A tyrosine on a strand of the target, touched by a helix, a strand and a loop of the starting binder, was the landmark of this site. The target was a macro domain-containing protein from Vibrionaceae, possibly a single domain of it, and the binder was an 89-residue minibinder.

Target sequence: MYYSYKNQTLALENAYRHSLQLAISHQCQSIAFPAISCGIYRYPPAQAATIAISVCNEAAFKQLDISFYLFDQSLVSIWQQALAAAEQ

Starting binder: SLKKLAKRKLKRFYKQAEGRPPGSGSIKLEALNTKEGDFMIAIKYNKKTKRFIIFDEITGKEYPDLTAEEARKALLKVMEEQRERANNQ

Structure prediction before any mutation:
Amino acid sequence: MYYSYKNQTLALENAYRHSLQLAISHQCQSIAFPAISCGIYRYPPAQAATIAISVCNEAAFKQLDISFYLFDQSLVSIWQQALAAAEQ
Amino acid sequence: SLKKLAKRKLKRFYKQAEGRPPGSGSIKLEALNTKEGDFMIAIKYNKKTKRFIIFDEITGKEYPDLTAEEARKALLKVMEEQRERANNQ
């Protein structure tokens, strides 16, 4: 399904937030996303990483251990830059 | 193969989740280094009950309260479903 840019951003945010909220409601301590790409949403990779990390950094989720298993090393590098920027 | 990927990722995730102290609150990034597919799945673990949840991020379907073996099967099933959907073009 292809969405407008504004709808894609909201959909991506909500997907991560919903998954993290469900982990909390089921009293889980760990969550992994075993394969992440922007292909389904056609979203720019750096912006997708920023959204995901921003959601994961919300106070409600700071006790969770979160793992992202990314498609390749180039994607990991993009996400590492986004994570470093968020820790500023 | 998807079967081996699902088994390896679940085992690695379980090992990491069991070895972390509660409340460490970390974000970890790892490369798959495989061409097995593009998946939107969440694996969740409750250390107290030793139970898993597999969640299909595309459909919203949840497979809750699973043993490790059930979780491996559910993960494989969702991986196969998502790959089949992507290949139907």
């Amino acid at each position: 399904m292809y969405y407008s840019y504004k709808n894609q951003t909201l959909a991506l945010e909500n997907a991560y937030r919903h998954s993290l909220q469900l982990a909390i409601s089921h009293q889980c301590q760990s969550i992994a996303f075993p394969a992440i790409s922007c292909g389904i949403y056609r979203y720019p990779p750096a912006q997708a990483a920023t959204i995901a990390i921003s959601v994961c950094n919300e106070a409600a989720f700071k006790q969770l251990d979160i793992s992202f298993y990314l498609f390749d090393q180039s994607l990991v590098s993009i996400w590492q830059q986004a994570l470093a920027a968020a820790e500023q | 193969s998807l079967k081996k990927l699902a088994k390896r990722k679940l085992k690695r995730f379980y090992k990491q989740a069991e070895g972390r102290p509660p409340g460490s609150g970390s974000i970890k990034l790892e490369a798959l280094n495989t061409k097995e597919g593009d998946f939107m799945i969440a694996i969740k673990y409750n250390k107290k009950t030793k139970r898993f949840i597999i969640f299909d991020e595309i459909t919203g379907k949840e497979y809750p309260d699973l043993t490790a073996e059930e979780a491996r099967k559910a993960l494989l099933k969702v991986m196969e479903e998502q790959r089949e959907r992507a290949n139907n073009q």

That tyrosine was the target's Y69. The binder's first strand paired with the target backbone from I66 to L70, its second strand paired with the target's Q29, S30 and A32, and its third lay against the target helix bearing H18, L22 and H26. Each trial altered the baseline, meaning the best design up to that point. However plausible they look, the structures and binding effects here were all computed, never measured.

## Trial 1: G23I

The binder's G23, in the loop before the first strand, only grazed the target's Q63. With G23I in place, predicted binding went down, and the change was dropped. The variant could not be placed reliably, so contacts offered no explanation, though the loop may have needed glycine's backbone freedom.

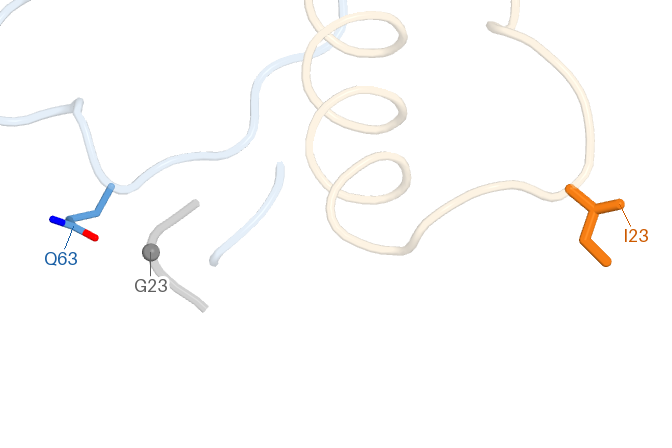
G23I near the target's Q63, with the variant laid onto the earlier pose, the old side chain gray, the new one orange and target residues blue. Each close-up shows one of several predicted models, with close polar atoms joined by dashes; the text goes by what most predictions agree on, which may be fewer bonds.

## Trial 2: K9I

K9, on the binder's first helix, had no lasting contact with the target. The binder carrying K9I far outperformed the baseline in predicted binding and replaced it. I9 rested against the target's P34 and Y69, and new backbone hydrogen bonds joined binder S26 to target L64 and binder T34 to target F71. A branched hydrocarbon probably suited the proline and tyrosine rings much better than a flexible, charged lysine did.

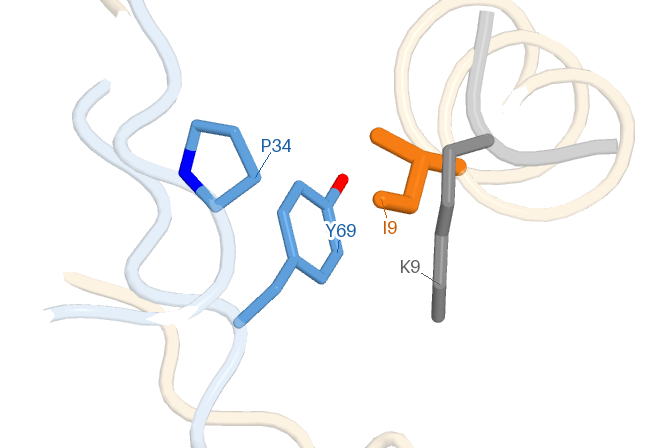
K9I with the target's P34 and Y69.

## Trial 3: I41M and E57M

The binder's I41, on the second strand, touched the target's P34, while its loop residue E57 hydrogen-bonded to the target's S19. As a result of I41M and E57M together, predicted affinity increased, and both were carried forward. M41 still touched P34, and M57 traded the hydrogen bond for contact with the target's A15, Y16 and F33. Nearby, binder F55 gained contact with target S19. Covering a largely nonpolar patch was a plausible benefit, but this trial alone could not apportion the credit.

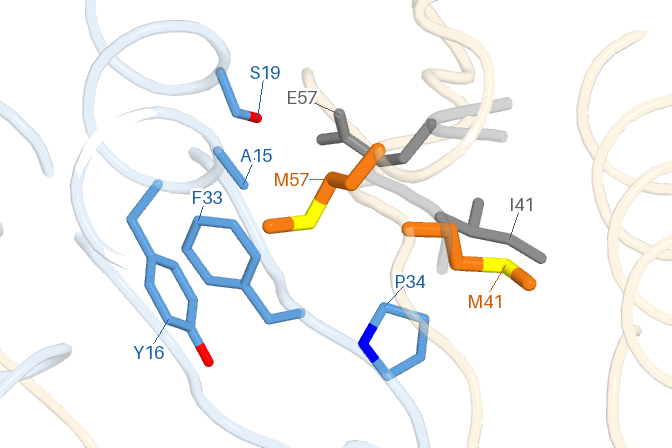
E57M and I41M with the target's A15, Y16, S19, F33 and P34.

## Trial 4: M41I

The binder's M41, lying against the target's P34, went back to isoleucine while M57 stayed. This reversal left predicted affinity as it was, and the baseline kept M41. Isoleucine reached the same proline, so either side chain seemed adequate, which pointed to E57M as the source of the preceding gain.

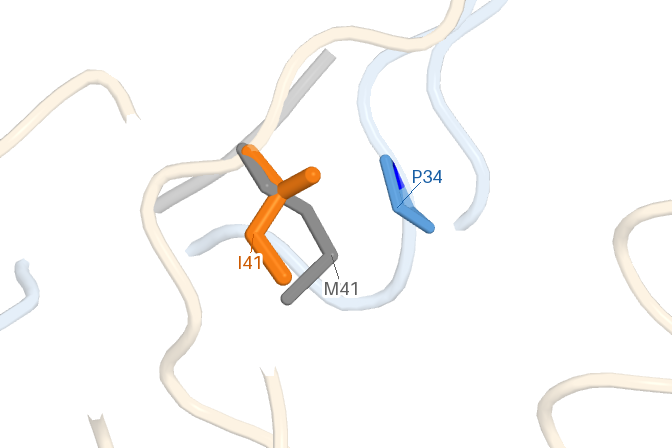
M41I with the target's P34.

## Trial 5: D38Q

The binder's loop residue D38 hydrogen-bonded to the target's S37 and to the backbone of its A35 and G39. The predicted consequence of D38Q was that binding held, and D38 stayed. Glutamine kept a hydrogen bond to S37 and touched the target's F71, but lost the bonds to A35 and G39. The two polar arrangements were apparently of similar worth.

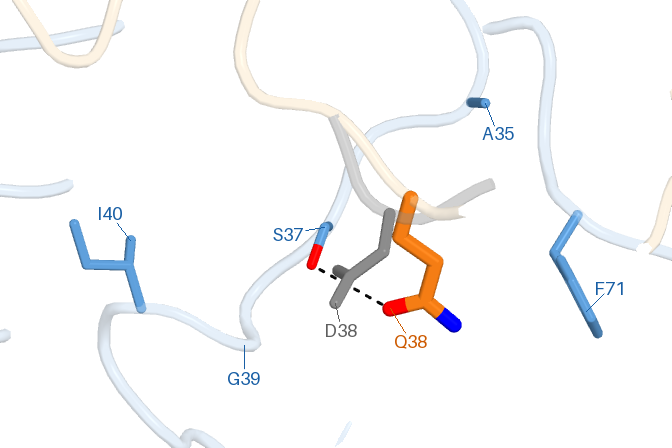
D38Q with the target's A35, S37, G39, I40 and F71.

## Trial 6: A31V

A31, at the end of the binder's first strand, sat against the target's D72. When A31V was made, computed binding stayed put, so alanine was retained. Valine met the target's V76 instead, while binder T34 gained contact with target F71 and binder D38 bonded to the backbone of target I40. There seemed to be room for a little more bulk, but no reward for it.

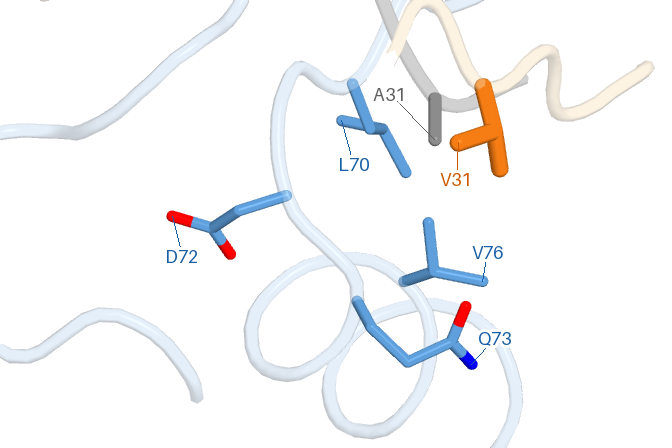
A31V with the target's L70, D72, Q73 and V76.

## Trial 7: R12K

R12, on the binder's first helix, leaned on the target's Y69. The R12K variant matched the baseline in predicted binding and was not adopted. Lysine lay against the same ring, suggesting that the contact relied on the aliphatic stem the two residues share more than on arginine's guanidinium group.

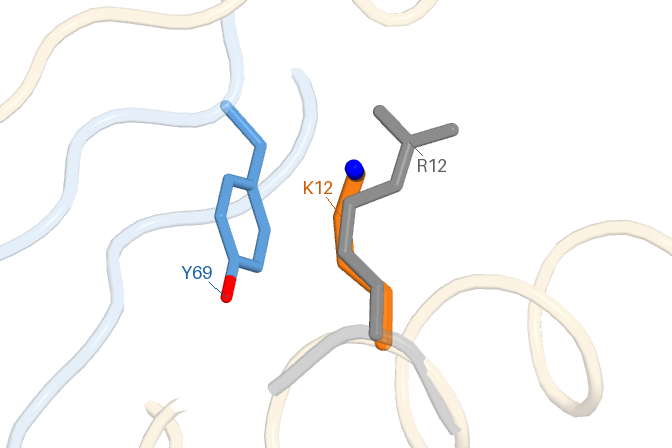
R12K with the target's Y69.

## Trial 8: F39L

The binder's loop residue F39 touched the target's A35 and shared a backbone hydrogen bond with it. Following F39L, modelled affinity held, and F39 remained. Leucine gave up those contacts and settled against the target's neighbouring P34, so an aromatic ring did not appear necessary here.

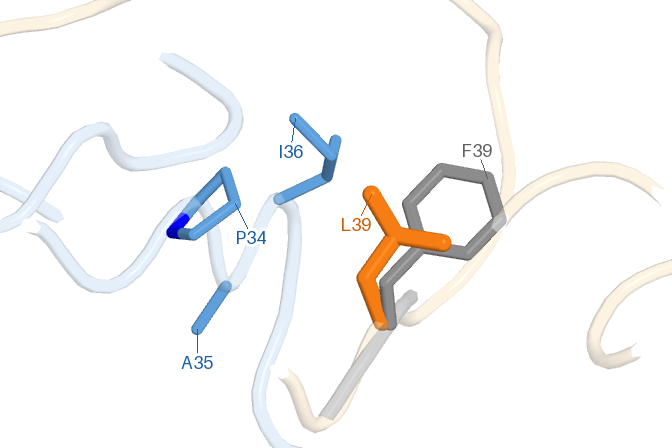
F39L with the target's P34, A35 and I36.

## Trial 9: A31P

The binder's A31, beside the target's D72, was next replaced with proline. This change greatly weakened predicted affinity and was discarded. The binder shifted, bringing P31 against the target's P34 and F71. Binder F13 and Q16 no longer lay against target Y69, nor binder R20 against target D65. Since valine had been tolerated, the likely trouble was proline's restricted backbone and missing amide hydrogen, right beside the strand pairing.

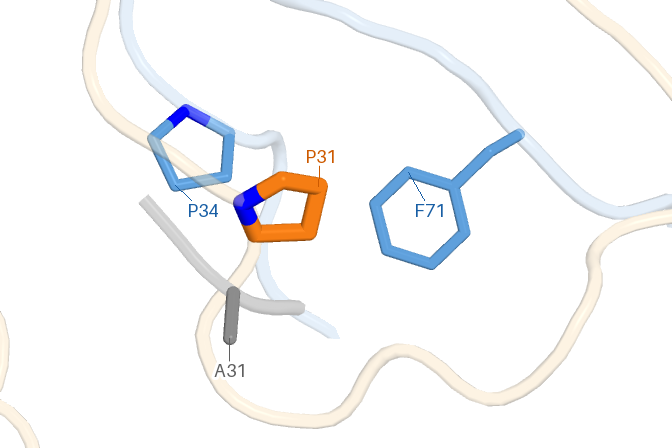
A31P with the target's P34 and F71, the old binder laid onto the new pose.

## Trial 10: I43W

I43, on the binder's second strand, made a backbone hydrogen bond with the target's A32 and touched its P34. For I43W, the prediction was that binding worsened, so isoleucine stayed. Tryptophan kept the backbone bond and spread over the target's A32, F33, P34 and Y69. However, binder I9 lost both P34 and Y69, and binder F13 lost Y69. The large indole probably crowded out neighbours that had filled this space better.

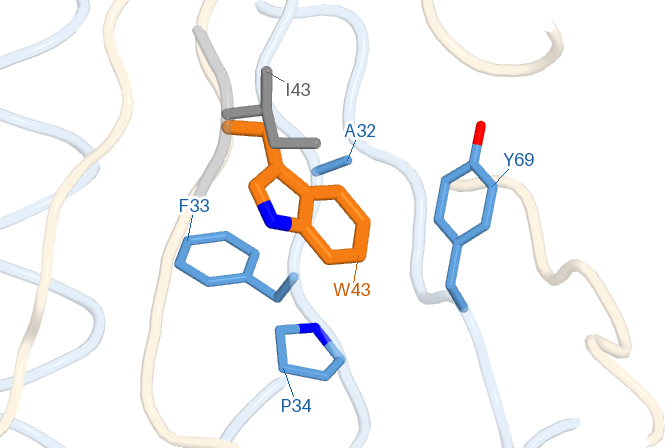
I43W with the target's A32, F33, P34 and Y69.

## Trial 11: I27M

I27, on the binder's first strand, rested on the target's F68. Once I27M was introduced, predicted binding fell sharply, and the baseline stood. The binder docked differently, with M27 pairing with the backbone of the target's S30 and A32 and touching its L22, A23, C28 and I31. Beta-branched isoleucine favors an extended backbone and may have held the strand in place, although the contacts did not fully explain so large an effect.

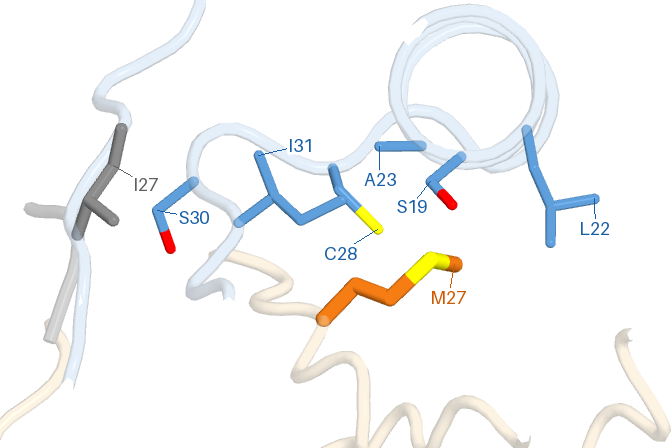
I27M with the target's S19, L22, A23, C28, S30 and I31, the old binder laid onto the new pose.

## Trial 12: Y45W

Y45, on the binder's second strand, paired through its backbone with the target's Q29 and S30. The binder bearing Y45W was predicted to bind about as well as the baseline, which kept tyrosine. The same backbone bonds formed, though binder F55 lost touch with target H18. A position working through its main chain could presumably accept either ring.

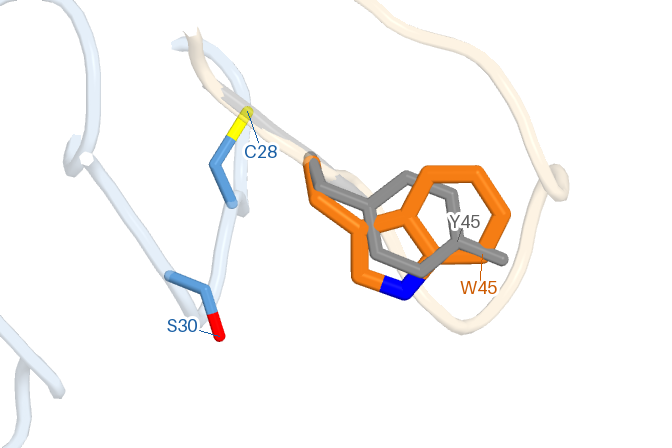
Y45W with the target's C28 and S30.

## Trial 13: L29P

L29, midway along the binder's first strand, nestled among the target's F68, L70, W79 and Q80. As a result of L29P, predicted affinity decreased steeply, and leucine was kept. Proline made no persistent contact, and the binder took up a different position. The change probably both emptied a hydrophobic patch and distorted the paired strand.

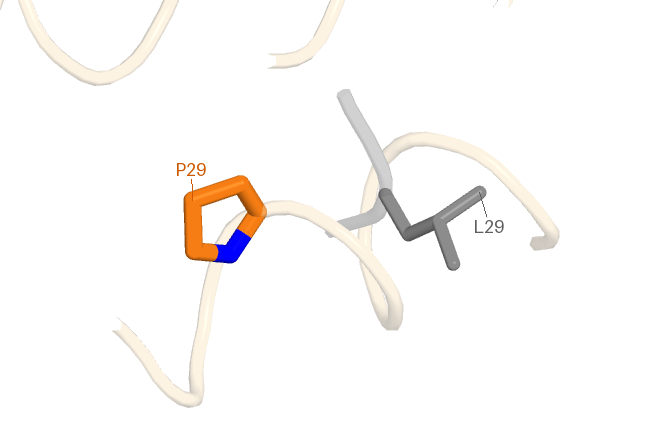
L29P, the old binder laid onto the new pose, with no target residue near enough to be drawn.

## Trial 14: K28F and E30L

On the binder's first strand, K28 paired with the backbone of the target's I66 and F68, while E30 paired with the target's F68 and L70 and touched its Y69. Together, K28F and E30L severely weakened predicted affinity, and neither was kept. No dependable docking emerged, so the loss could not be traced to a contact or to either change. Making both positions hydrophobic may have erased the polar and nonpolar alternation that oriented the strand.

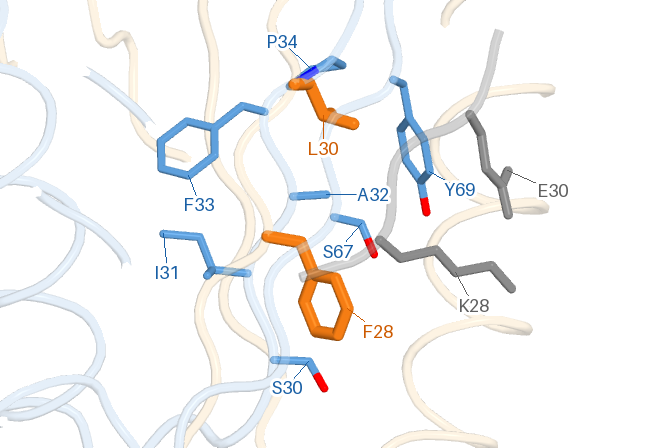
E30L and K28F with the target's S30 to P34, S67 and Y69, the variant laid onto the earlier pose.

## Trial 15: R20Q

The binder's loop residue R20 lay against the target's D65 and hydrogen-bonded to its S67. In the case of R20Q, computed binding held, and arginine stayed. Glutamine still touched D65 but lost the bond to S67, suggesting that neither that bond nor the positive charge contributed much.

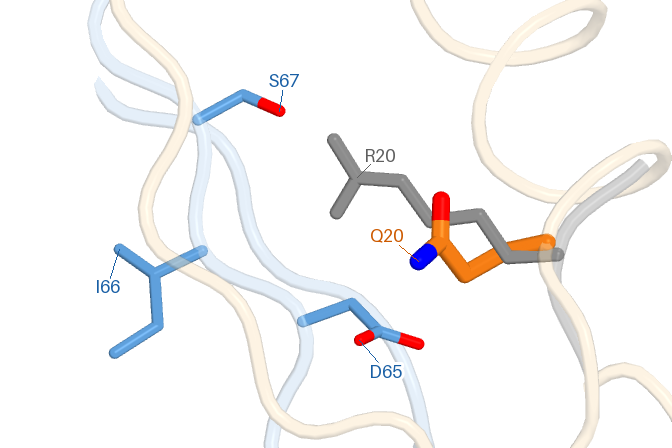
R20Q with the target's D65, I66 and S67.

## Trial 16: R12M

The binder's R12, against the target's Y69, was this time changed to methionine. With R12M in place, predicted binding stayed level, and the baseline was unchanged. Methionine also lay on the tyrosine. As with lysine, a long side chain seemed sufficient, and here it did not even carry a charge.

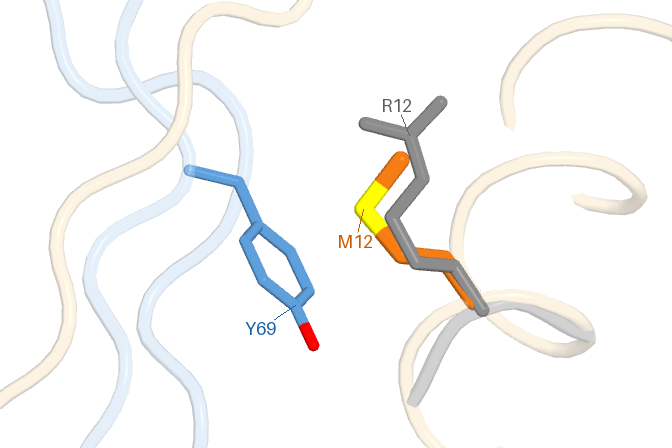
R12M with the target's Y69.

## Trial 17: K44L

K44, on the binder's second strand, hydrogen-bonded to the backbone of the target's S19 and touched that residue along with A23, C28 and I31. The binder carrying K44L outperformed the baseline in predicted binding and became the new one. Leucine lost S19, kept the other contacts and added the target's L22, while binder E62 moved from target H26 to L22. This mostly nonpolar pocket probably preferred leucine because burying lysine's charge cost more than its hydrogen bond repaid.

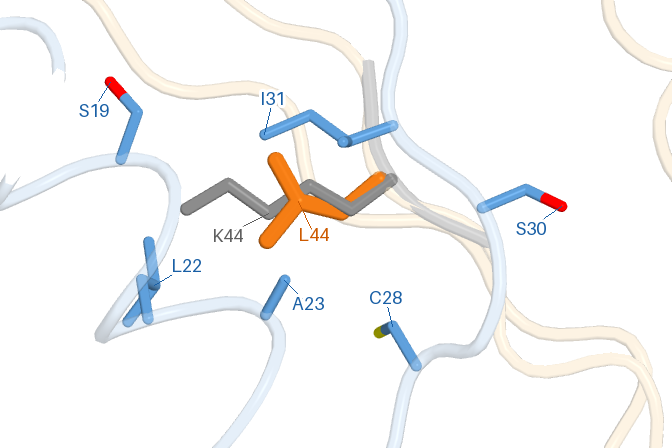
K44L with the target's S19, L22, A23, C28, S30 and I31.

## Trial 18: R20H

In the new baseline, the binder's R20 still touched the target's D65 and bonded to its S67. After R20H, predicted affinity held, and arginine was retained. Histidine had no consistent contact with the target, while binder D38 gained one with target G39. Like the glutamine result, this suggested that position 20 was peripheral.

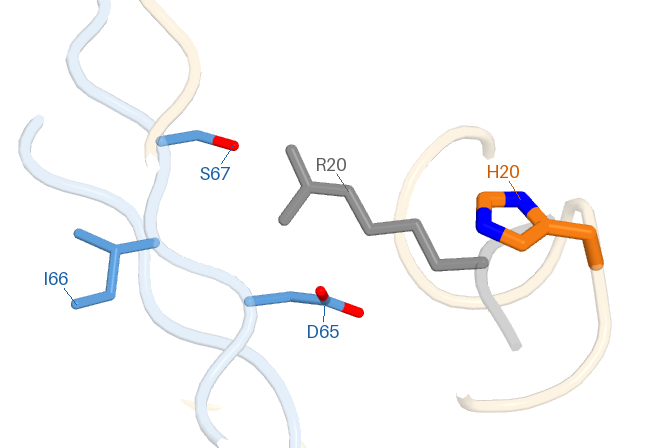
R20H with the target's D65, I66 and S67.

## Trial 19: L75V

L75, on the binder's second helix, only brushed the target's P34. L75V left modelled affinity essentially as it was and was not carried forward. Valine made no stable contact with the target, although binder I27 picked up target I66. Shortening so marginal a side chain presumably gave up little.

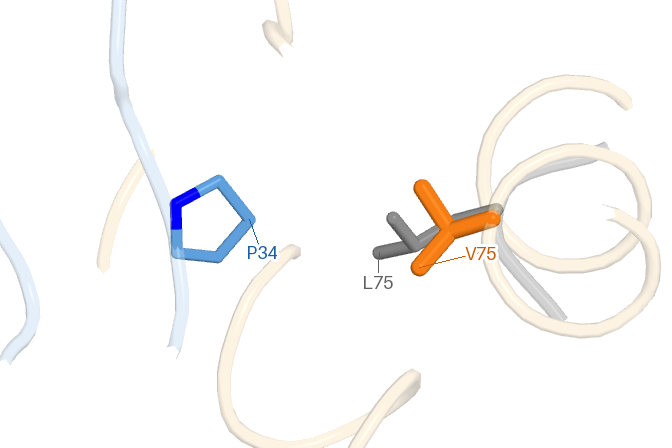
L75V with the target's P34.

## What the predictions favored

The best design overall came from trial 17. It carried K9I, I41M, K44L and E57M, and was predicted to bind far better than the start, with a confidently modelled interface.

Final binder: SLKKLAKRILKRFYKQAEGRPPGSGSIKLEALNTKEGDFMMAILYNKKTKRFIIFDMITGKEYPDLTAEEARKALLKVMEEQRERANNQ

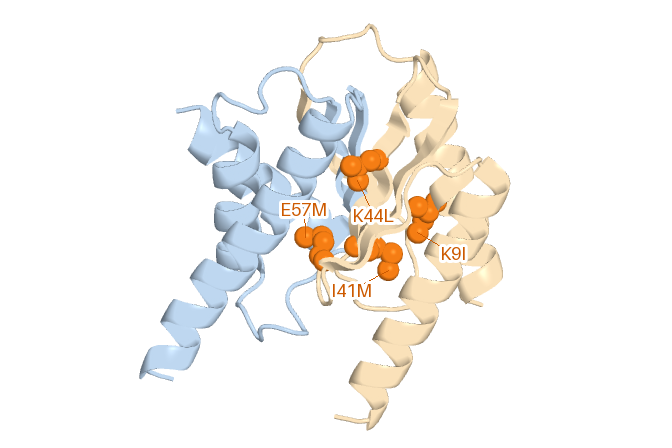
The whole final complex, with the target pale blue, the binder pale orange and the side chains that differ from the start as orange spheres.

The predictions favored a binder that paired its backbone with both target strands and placed moderately sized hydrophobic side chains around them. That meant isoleucine at binder position 9 against the target's P34 and Y69, leucine at 44 among the target's L22, A23, C28 and I31, and methionine at 57 over the target's A15, Y16 and F33. On the binder's first strand, they favored keeping I27 against the target's F68 and L29 against its F68 and W79, alternating with the binder's polar K28 and E30.

Binder positions 12, 20, 38, 39, 41, 45 and 75 tolerated the alternatives tried, and position 31 accepted alanine or valine. The predictions disfavored proline at binder position 29 or 31, methionine at 27, the hydrophobic pair at 28 and 30, and isoleucine in place of the loop glycine at 23. They also disfavored tryptophan at 43, where a bigger side chain reached more of the target at its neighbours' expense.